# Nanobody substitutions against an archaeal nucleotidyltransferase family protein

The target was a nucleotidyltransferase family protein from Archaea.

Target sequence: MKAVLLCAGYGTRLYPLTKDKPKHLLDVGGKPILEHLLDKVQDVDAVDGVYLVTNAKFFYSFLEWAKDYAYRNPRAKRIEILNDGTDSNDARLGALGDVLFAIKKKGVKEDLLLIAADNLFDFQLTGMKKMFDQKGKTVIALFDVKDRSLARHYGVVQVDGDGKLVHFVEKPEHPQSTLVSTGIYFLPQRDLRLLDVYVKYGYSTDKIGSFFEWLHKKEDVYCYTALERWYDIGTKEQLEEASRHYAQKQVLL

Starting nanobody, numbered sequentially rather than by an antibody scheme: QVQLQESGGGLVQPGGSLRLSCAASGFTFRNHFMSWVRQAPGEGREWVSSISKKGDSTYYADSVKGRFTIARDNVKNTLYLLMDSLKSDDTAVYYCAKDLDYDINGDFSGYWGQGTQVTVSS

Co-folded model of the target and the binder:
């Protein structure tokens, strides 16, 4: 299977930290956010290659990072840095647009691990992969934010007793739960075709959550509920909280 | 069929100037970011510069910043590299590239031209 890491965000809410540096290369706990994710991906033996999707503004930053990373990690999985050709936030393809870009450019015809690369988490992808293998269906990772006002910023989810997705509402004004989609997904090869169907019907490619809101009405989708910490790195406050957690975790080791 | 044809290379003295051109055909030129890559004798490929689809954003390697200017003409389907203050270290074959990508375990990938030789005299 392949992994696609979505690194094409412009990080405007983290200015000035991200004015000249992609947010995925900001340090948390002594290493880049992206490297925490690559450590998790490294443990998934079925992943034999990684597509890192970036934009034209930050392509050189990821190229320089990749040269250093390859030197430090001679046994790393294959990583290809793909430039989506956008140069401003207004011209962005959107998260789903970048997934489609990578799939088409590389002719991906296999199962996919999809990660929004502004996520930090303590759970292991191997447990989620085991559920994916057992179900043979799309699996999305969930986290309980325990705050309805916070849940409005995410895809809000309801799950049945078997872990099946029964409701998904992208950024609802009045959330029905505090259980949110995190931006970590396993997709079977057959569901990659449904991405093309979704776009052909004229649906937005900006938010990947909108695809899963549509998909679960067509196919069974299962959920992996993370019990461990998860951070969506979108603001300075979120970055600072994640930095405190990983600094504390490093001290206890 | 994607075709990229570089021209404008040659022999020049240190401090001199050259303008490289790349004629593009077989694709919708204005829909793709374009790059220059160079390769010195016995060395790996080095990214030089990239330009956005509209030409309103330009990116340069530190080794050429302030000396080189990338430009494009979307009417003529042509990519340019204006090279000023040339140094002996700029001696290389210069390649025009469509949709340049990078493999950490390999080299650059994308569609390439045949290259044009730039030689800065010693």
């Amino acid at each position: 299977m392949k992994a696609v890491l979505l690194c094409a965000g412009y990080g405007t809410r983290l200015y000035p930290l991200t004015k000249d540096k992609p947010k995925h290369l900001l340090d948390v706990g002594g290493k880049p956010i992206l490297e925490h994710l690559l450590d998790k991906v490294q443990d998934v033996d079925a992943v034999d290659g990684v597509y890192l999707v970036t934009n034209a503004k930050f392509f050189y930053s990821f190229l320089e990072w990749a040269k250093d990373y390859a030197y430090r990690n001679p046994r790393a999985k294959r990583i290809e840095i793909l430039n989506d050709g956008t140069d401003s936030n207004d011209a962005r393809l959107g998260a789903l647009g970048d997934v489609l870009f990578a799939i088409k450019k590389k002719g991906v015809k296999e199962d996919l691990l999809l990660i929004a690369a502004d996520n930090l988490f303590d759970f292991q992808l191997t447990g989620m992969k085991k559920m994916f293998d057992q179900k043979g269906k799309t699996v999305i990772a969930l986290f309980d934010v325990k705050d309805r006002s916070l849940a409005r910023h995410y895809g809000v989810v309801q799950v049945d007793g078997d872990g099946k997705l029964v409701h998904f509402v992208e950024k609802p004004e009045h959330p029905q739960s505090t259980l949110v989609s995190t931006g970590i997904y396993f997709l079977p090869q057959r569901d990659l075709r449904l991405l093309d169907v979704y776009v052909k019907y004229g649906y937005s490619t900006d938010k990947i959550g909108s695809f899963f809101e549509w998909l679960h009405k067509k196919e069974d989708v299962y959920c992996y509920t993370a019990l461990e910490r998860w951070y969506d790195i979108g603001t300075k406050e979120q970055l600072e909280e994640a930095s405190r957690h990983y600094a504390q975790k490093q001290v206890l080791l | 069929q994607v075709q990229l044809q570089e021209s404008g290379g040659g022999l020049v003295q240190p401090g001199g100037s050259l303008r490289l051109s790349c004629a593009a055909s077989g694709f919708t030129f204005r829909n793709h970011f374009m790059s220059w890559v160079r390769q010195a004798p016995g060395e790996g490929r080095e990214w030089v510069s990239s330009i956005s689809k509209k030409g309103d954003s330009t990116y340069y390697a530190d080794s050429v910043k302030g000396r080189f200017t990338i430009a494009r003409d979307n009417v003529k389907n042509t990519l340019y590299l204006l090279m000023d203050s040339l140094k002996s270290d700029d001696t290389a074959v210069y390649y025009c590239a469509k949709d340049l990508d990078y493999d950490i375990n390999g080299d650059f990938s994308g569609y390439w031209g045949q290259g044009t030789q730039v030689t800065v005299s010693s």

All structures and binding effects described here were predicted by computation, and none was measured.

## CDR3 along the target strand, and the neighboring loops

The first variant, Y102→K with D103→I, ranked far worse than the starting design. In the binder's CDR3, Y102 had rested against target L63, A66, K67 and I81 and shared a backbone hydrogen bond with I81, while D103 had formed a salt bridge with target R78. The variant could not be placed reliably on the target. A charged lysine may have suited that largely nonpolar patch poorly, but the two effects were not separated.

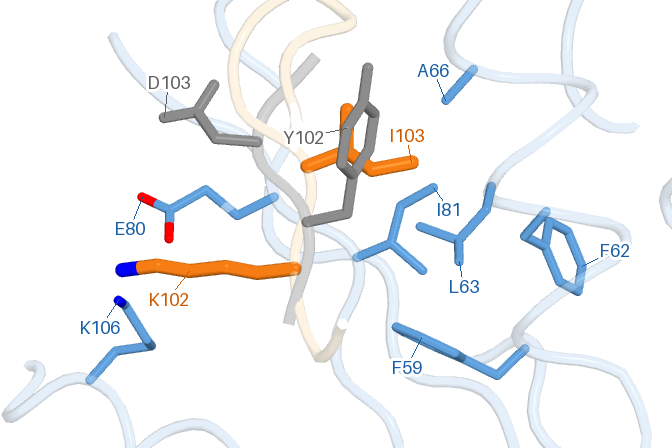
Y102→K and D103→I, with old side chains in gray, new ones in orange, and target residues including L63, A66, E80 and I81 in blue. The close-ups each come from a single predicted structure, whose polar contacts are dashed; the text counts only contacts that most of the models share.

K53→S with D103→Y was computed to be unfavorable. Binder K53 had only grazed target D84 and G85, and serine made no lasting contact. The new Y103 left target R78 for L63 and the backbone of I81, partners of binder Y102 in the incumbent, and Y102 lost its contact with target K67. This suggested that CDR3 had slipped out of its original alignment along the strand.

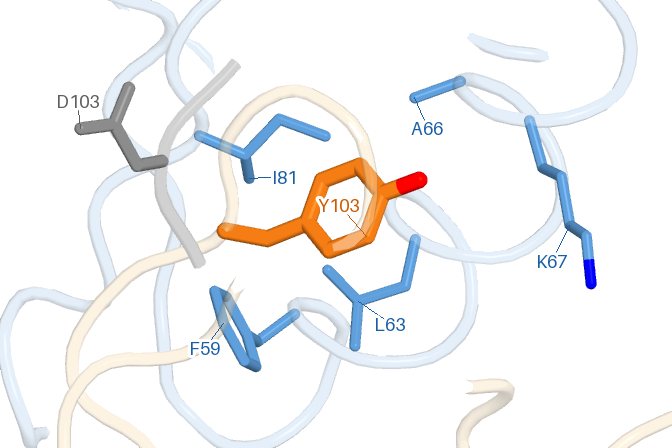
D103→Y near target L63, K67 and I81, with the old binder superimposed on the new pose.

Combining N31→E, F33→I and I104→V left the ranking essentially unchanged, so the starting design remained the incumbent. Binder position 31 had no stable contact in either form, and position 33 traded target N83 for G85. The shorter V104 no longer reached target Y69 but kept A66, A70 and I79, including the backbone bond to I79, which may explain why it was tolerated.

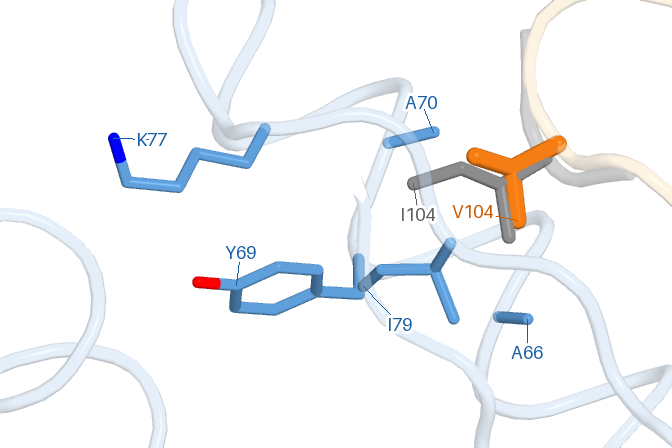
I104→V among target A66, Y69, A70 and I79.

S57→N with F108→W ranked worse. In CDR2, asparagine preserved the hydrogen bond to target D87 but lost serine's close packing against it. In CDR3, tryptophan retained target L63 and also reached F59. The added aromatic contact brought no net gain, and either substitution could have carried the cost.

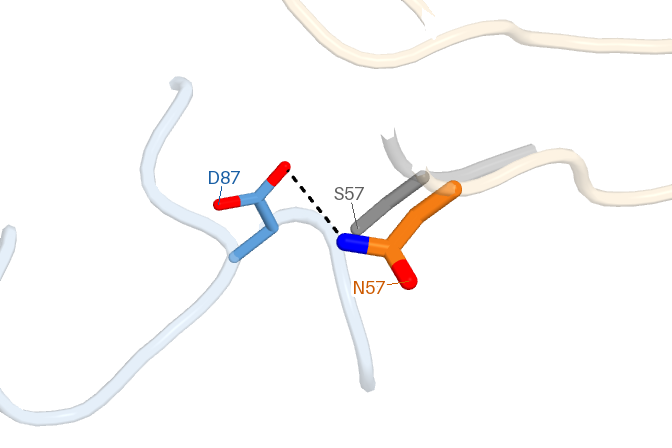
S57→N beside target D87.

D101→N with I104→F was computed to be strongly unfavorable. Binder D101 had touched target L82, hydrogen-bonded to the N83 backbone and formed a salt bridge with K105. Binder I104 had fitted between the target's helix, at A66, Y69 and A70, and its strand, at I79. No dependable complex emerged for the variant. A rigid phenyl ring may have been too bulky for that space.

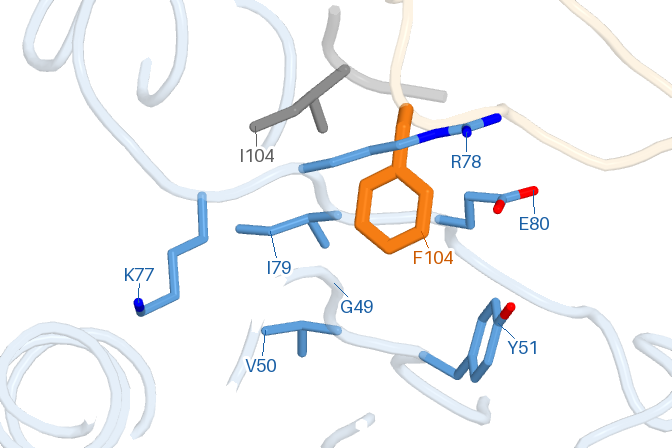
I104→F near target Y51, R78 and I79, with the variant superimposed on the earlier pose.

The variant carrying F33→T, Y59→A and L100→W ranked far worse. The original residues, one from each CDR, had lain against target N83, the A56/K57 pair and F59, respectively. Two aromatic rings were removed while a larger one was added elsewhere, and the resulting placement was too uncertain to show which change mattered.

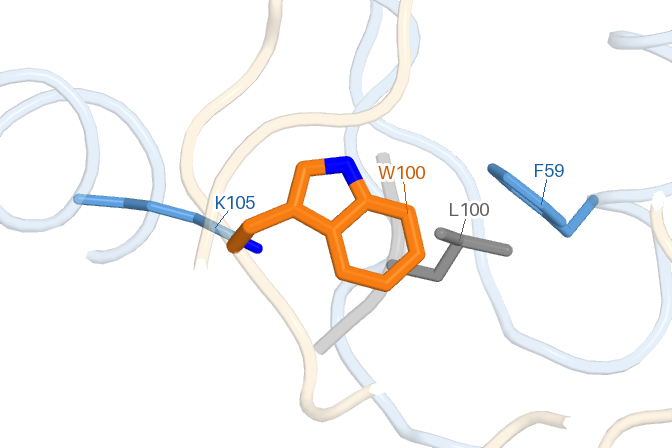
L100→W near target F59 and K105, with the variant overlaid on the earlier pose.

## CDR3 around target R78 and E80

D101→S with N105→Q ranked better and became the incumbent. Binder S101 gave up aspartate's links to target K105 and N83, kept L82, and gained packing and a hydrogen bond with E80. Binder Q105, like the asparagine before it, only brushed target A76, K77 and R78. A small neutral hydroxyl plausibly suited the acidic E80 better than a carboxylate did, although the serine was never tested alone.

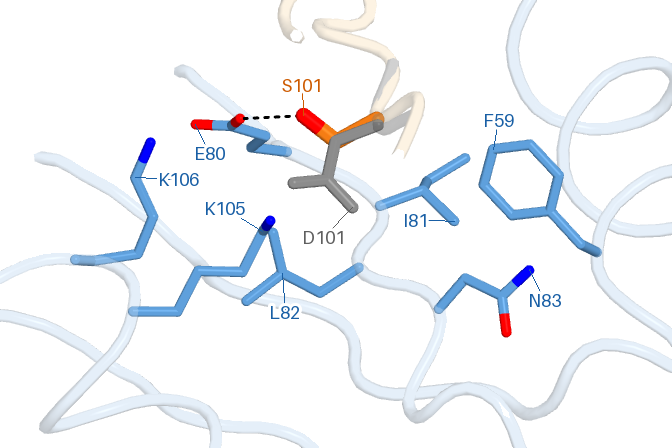
D101→S with target E80, L82, N83 and K105.

On this new background, S101→P with I104→L was computed to be highly unfavorable. The incumbent had used S101 to bond with target E80, and I104 to contact target Y69, A70 and I79. The variant had no trustworthy pose. Proline removes the hydroxyl and constrains the backbone, while leucine moves the side-chain branch point, so either could have disturbed pairing with the strand.

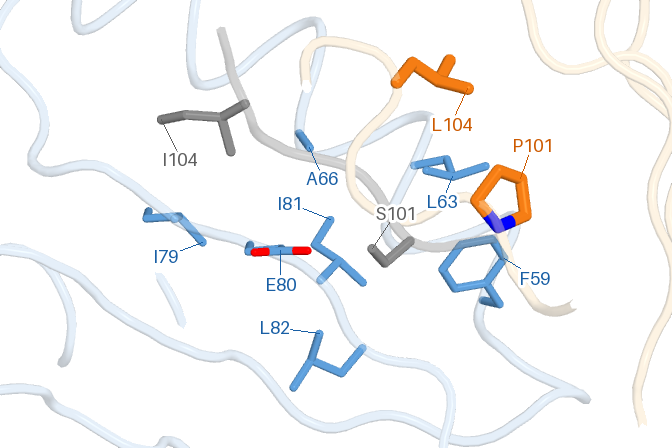
S101→P and I104→L overlaid on the earlier pose, with target A66 and I79 through L82.

R30→S, H32→N and D103→L were together computed to be favorable, and all three were carried forward. Neither CDR1 position engaged the target steadily, before or after. Binder L103 still lay against target R78, losing the salt bridge but also the like-charge proximity to E80. Binder I104 gained target I81, and Q105 bonded to the target's I79 backbone, while binder F33, K53 and Y59 lost contacts with target N83, G85 and A56, respectively. Relief of repulsion may have let CDR3 settle more closely along the strand.

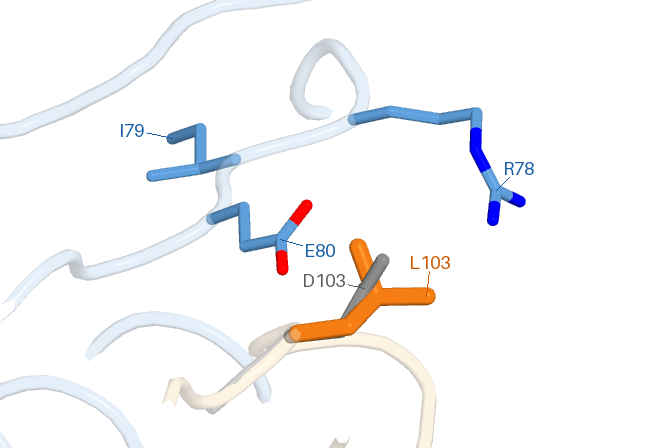
D103→L beside target R78, I79 and E80.

## CDR3 between the target helix and strand

F33→I, Y102→V and I104→Y ranked far worse than the updated incumbent. Binder F33 had touched target A56 and G85, while Y102 and I104 had covered the nonpolar surface including target L63, A66, I79 and I81. No convincing binding mode was found. Because I33 had been tolerated in an earlier combination, suspicion fell on shrinking position 102 or enlarging position 104.

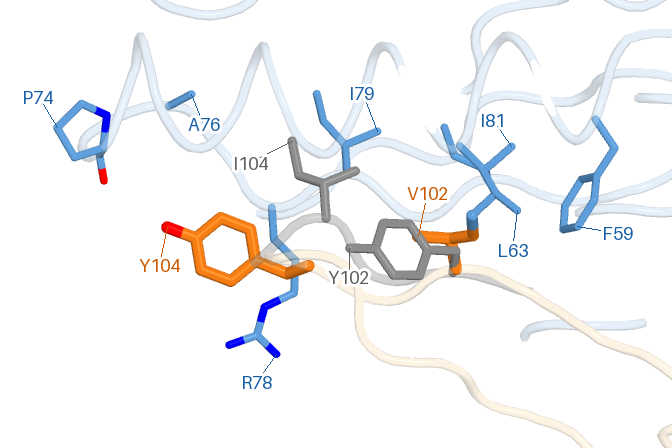
Y102→V and I104→Y with target L63, P74, I79 and I81.

D56→P, D99→S and I104→V also ranked much worse. Binder D56 had sat near the like-charged target D87, D99 had made a backbone hydrogen bond to target K105, and I104 had bridged helix and strand. The variant's contacts could not be established. Valine at 104 had been tolerated before, so proline in CDR2 or serine at 99 seemed likelier causes, though the background had since changed.

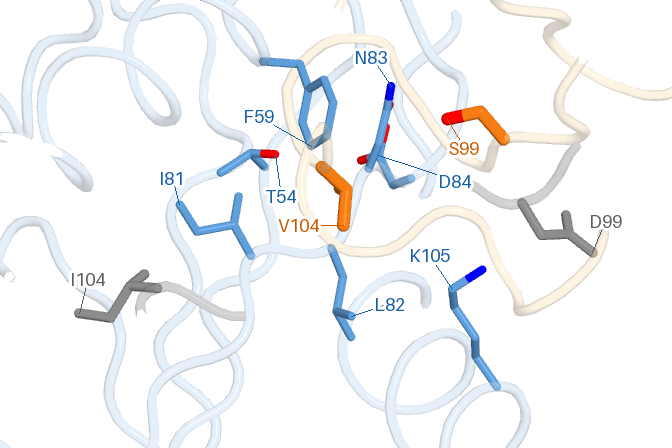
D99→S and I104→V superimposed on the earlier pose, with target F59, I81, N83 and K105.

The pairing of L100→Y with Y102→K was computed to be strongly unfavorable. Binder L100 had leaned on target F59, and Y102 on target L63 and A66. As in the earlier K102 variant, no reliable pose remained. The repetition pointed toward lysine being a poor match for this patch, although it had a companion substitution both times.

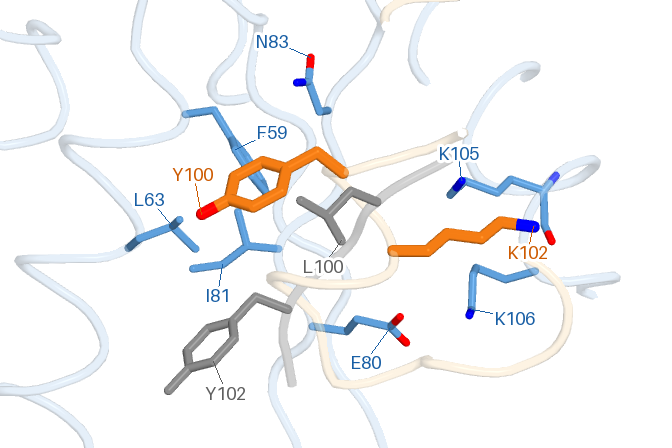
L100→Y and Y102→K placed on the earlier pose, near target F59, L63 and I81.

## Contacts near target A56, L63 and K105

F33→L with K54→S ranked far better and became the incumbent. Binder L33 touched target A56 and G85 just as phenylalanine had, and position 54 had no persistent contact in either form. Elsewhere, binder S52 and S57 gained packing against target D87, and framework W47 reached target F59. A smaller residue at 33 might have allowed closer seating, but the direct contacts did not explain so large a gain.

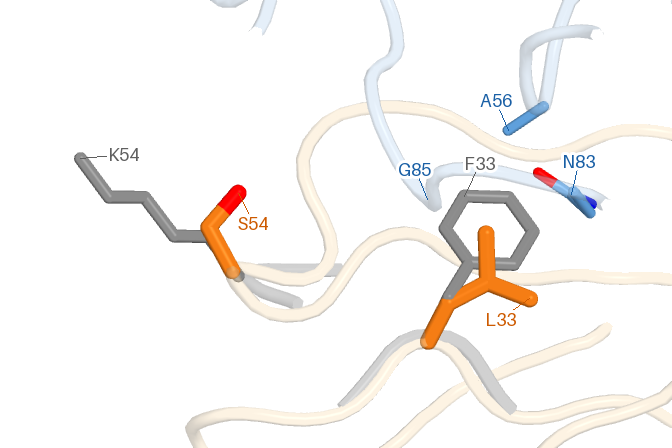
F33→L and K54→S with target A56, N83 and G85.

D99→Y with Y102→L ranked worse. Binder Y99 replaced the backbone hydrogen bond to target K105 with packing on target F101 and K105, and binder K98 came close to that like-charged lysine. Binder L102 kept target L63 and the backbone bond to I81 but stopped packing on I81. Either the repulsion or the reduced coverage could have contributed.

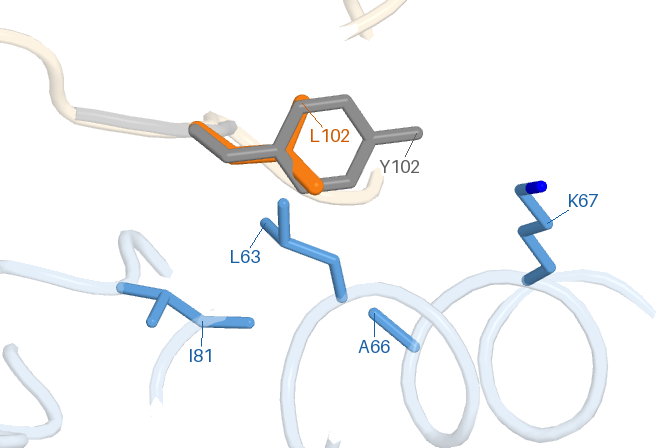
Y102→L among target L63, A66, K67 and I81.

## The whole interface

The best design carried R30→S, H32→N, F33→L, K54→S, D101→S, D103→L and N105→Q. It ranked far better than the start, and its interface was predicted with confidence.

Final sequence: QVQLQESGGGLVQPGGSLRLSCAASGFTFSNNLMSWVRQAPGEGREWVSSISKSGDSTYYADSVKGRFTIARDNVKNTLYLLMDSLKSDDTAVYYCAKDLSYLIQGDFSGYWGQGTQVTVSS

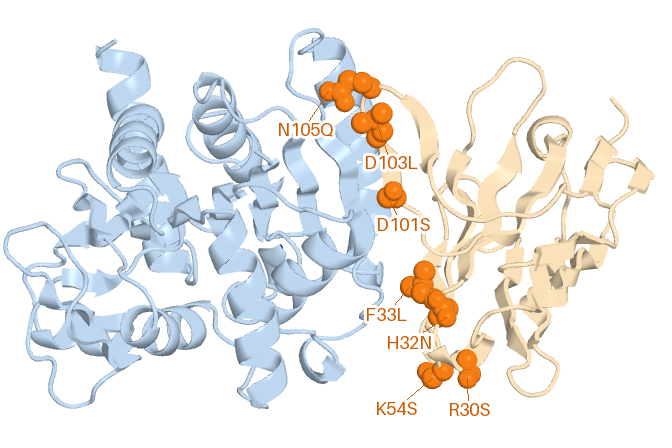
The final complex, with the target in pale blue, the binder in pale orange and side chains that differ from the start as orange spheres.

The predictions favored a CDR3 paired backbone to backbone with target I79 and I81, with aromatic Y102 and β-branched I104 filling the space beside the helix. Around them, they favored neutral binder residues: a small hydrogen-bond donor at 101 facing target E80, leucine at 103 against target R78, and glutamine at 105 reaching the target backbone at K77 and I79.

Further support in the best model came from aliphatic L33 on target A56 and G85, small serines at 52 and 57 on target D87, binder Y59 on target A56 and K57, and binder W47 and F108 over target F59 and L63.

The predictions disfavored combinations with lysine or a smaller aliphatic residue at 102, an aromatic residue or leucine at 104, bulky rings at 99, 100 or 103, or proline at 56 or 101. Because the substitutions always came in groups, these preferences for individual positions remained inferences.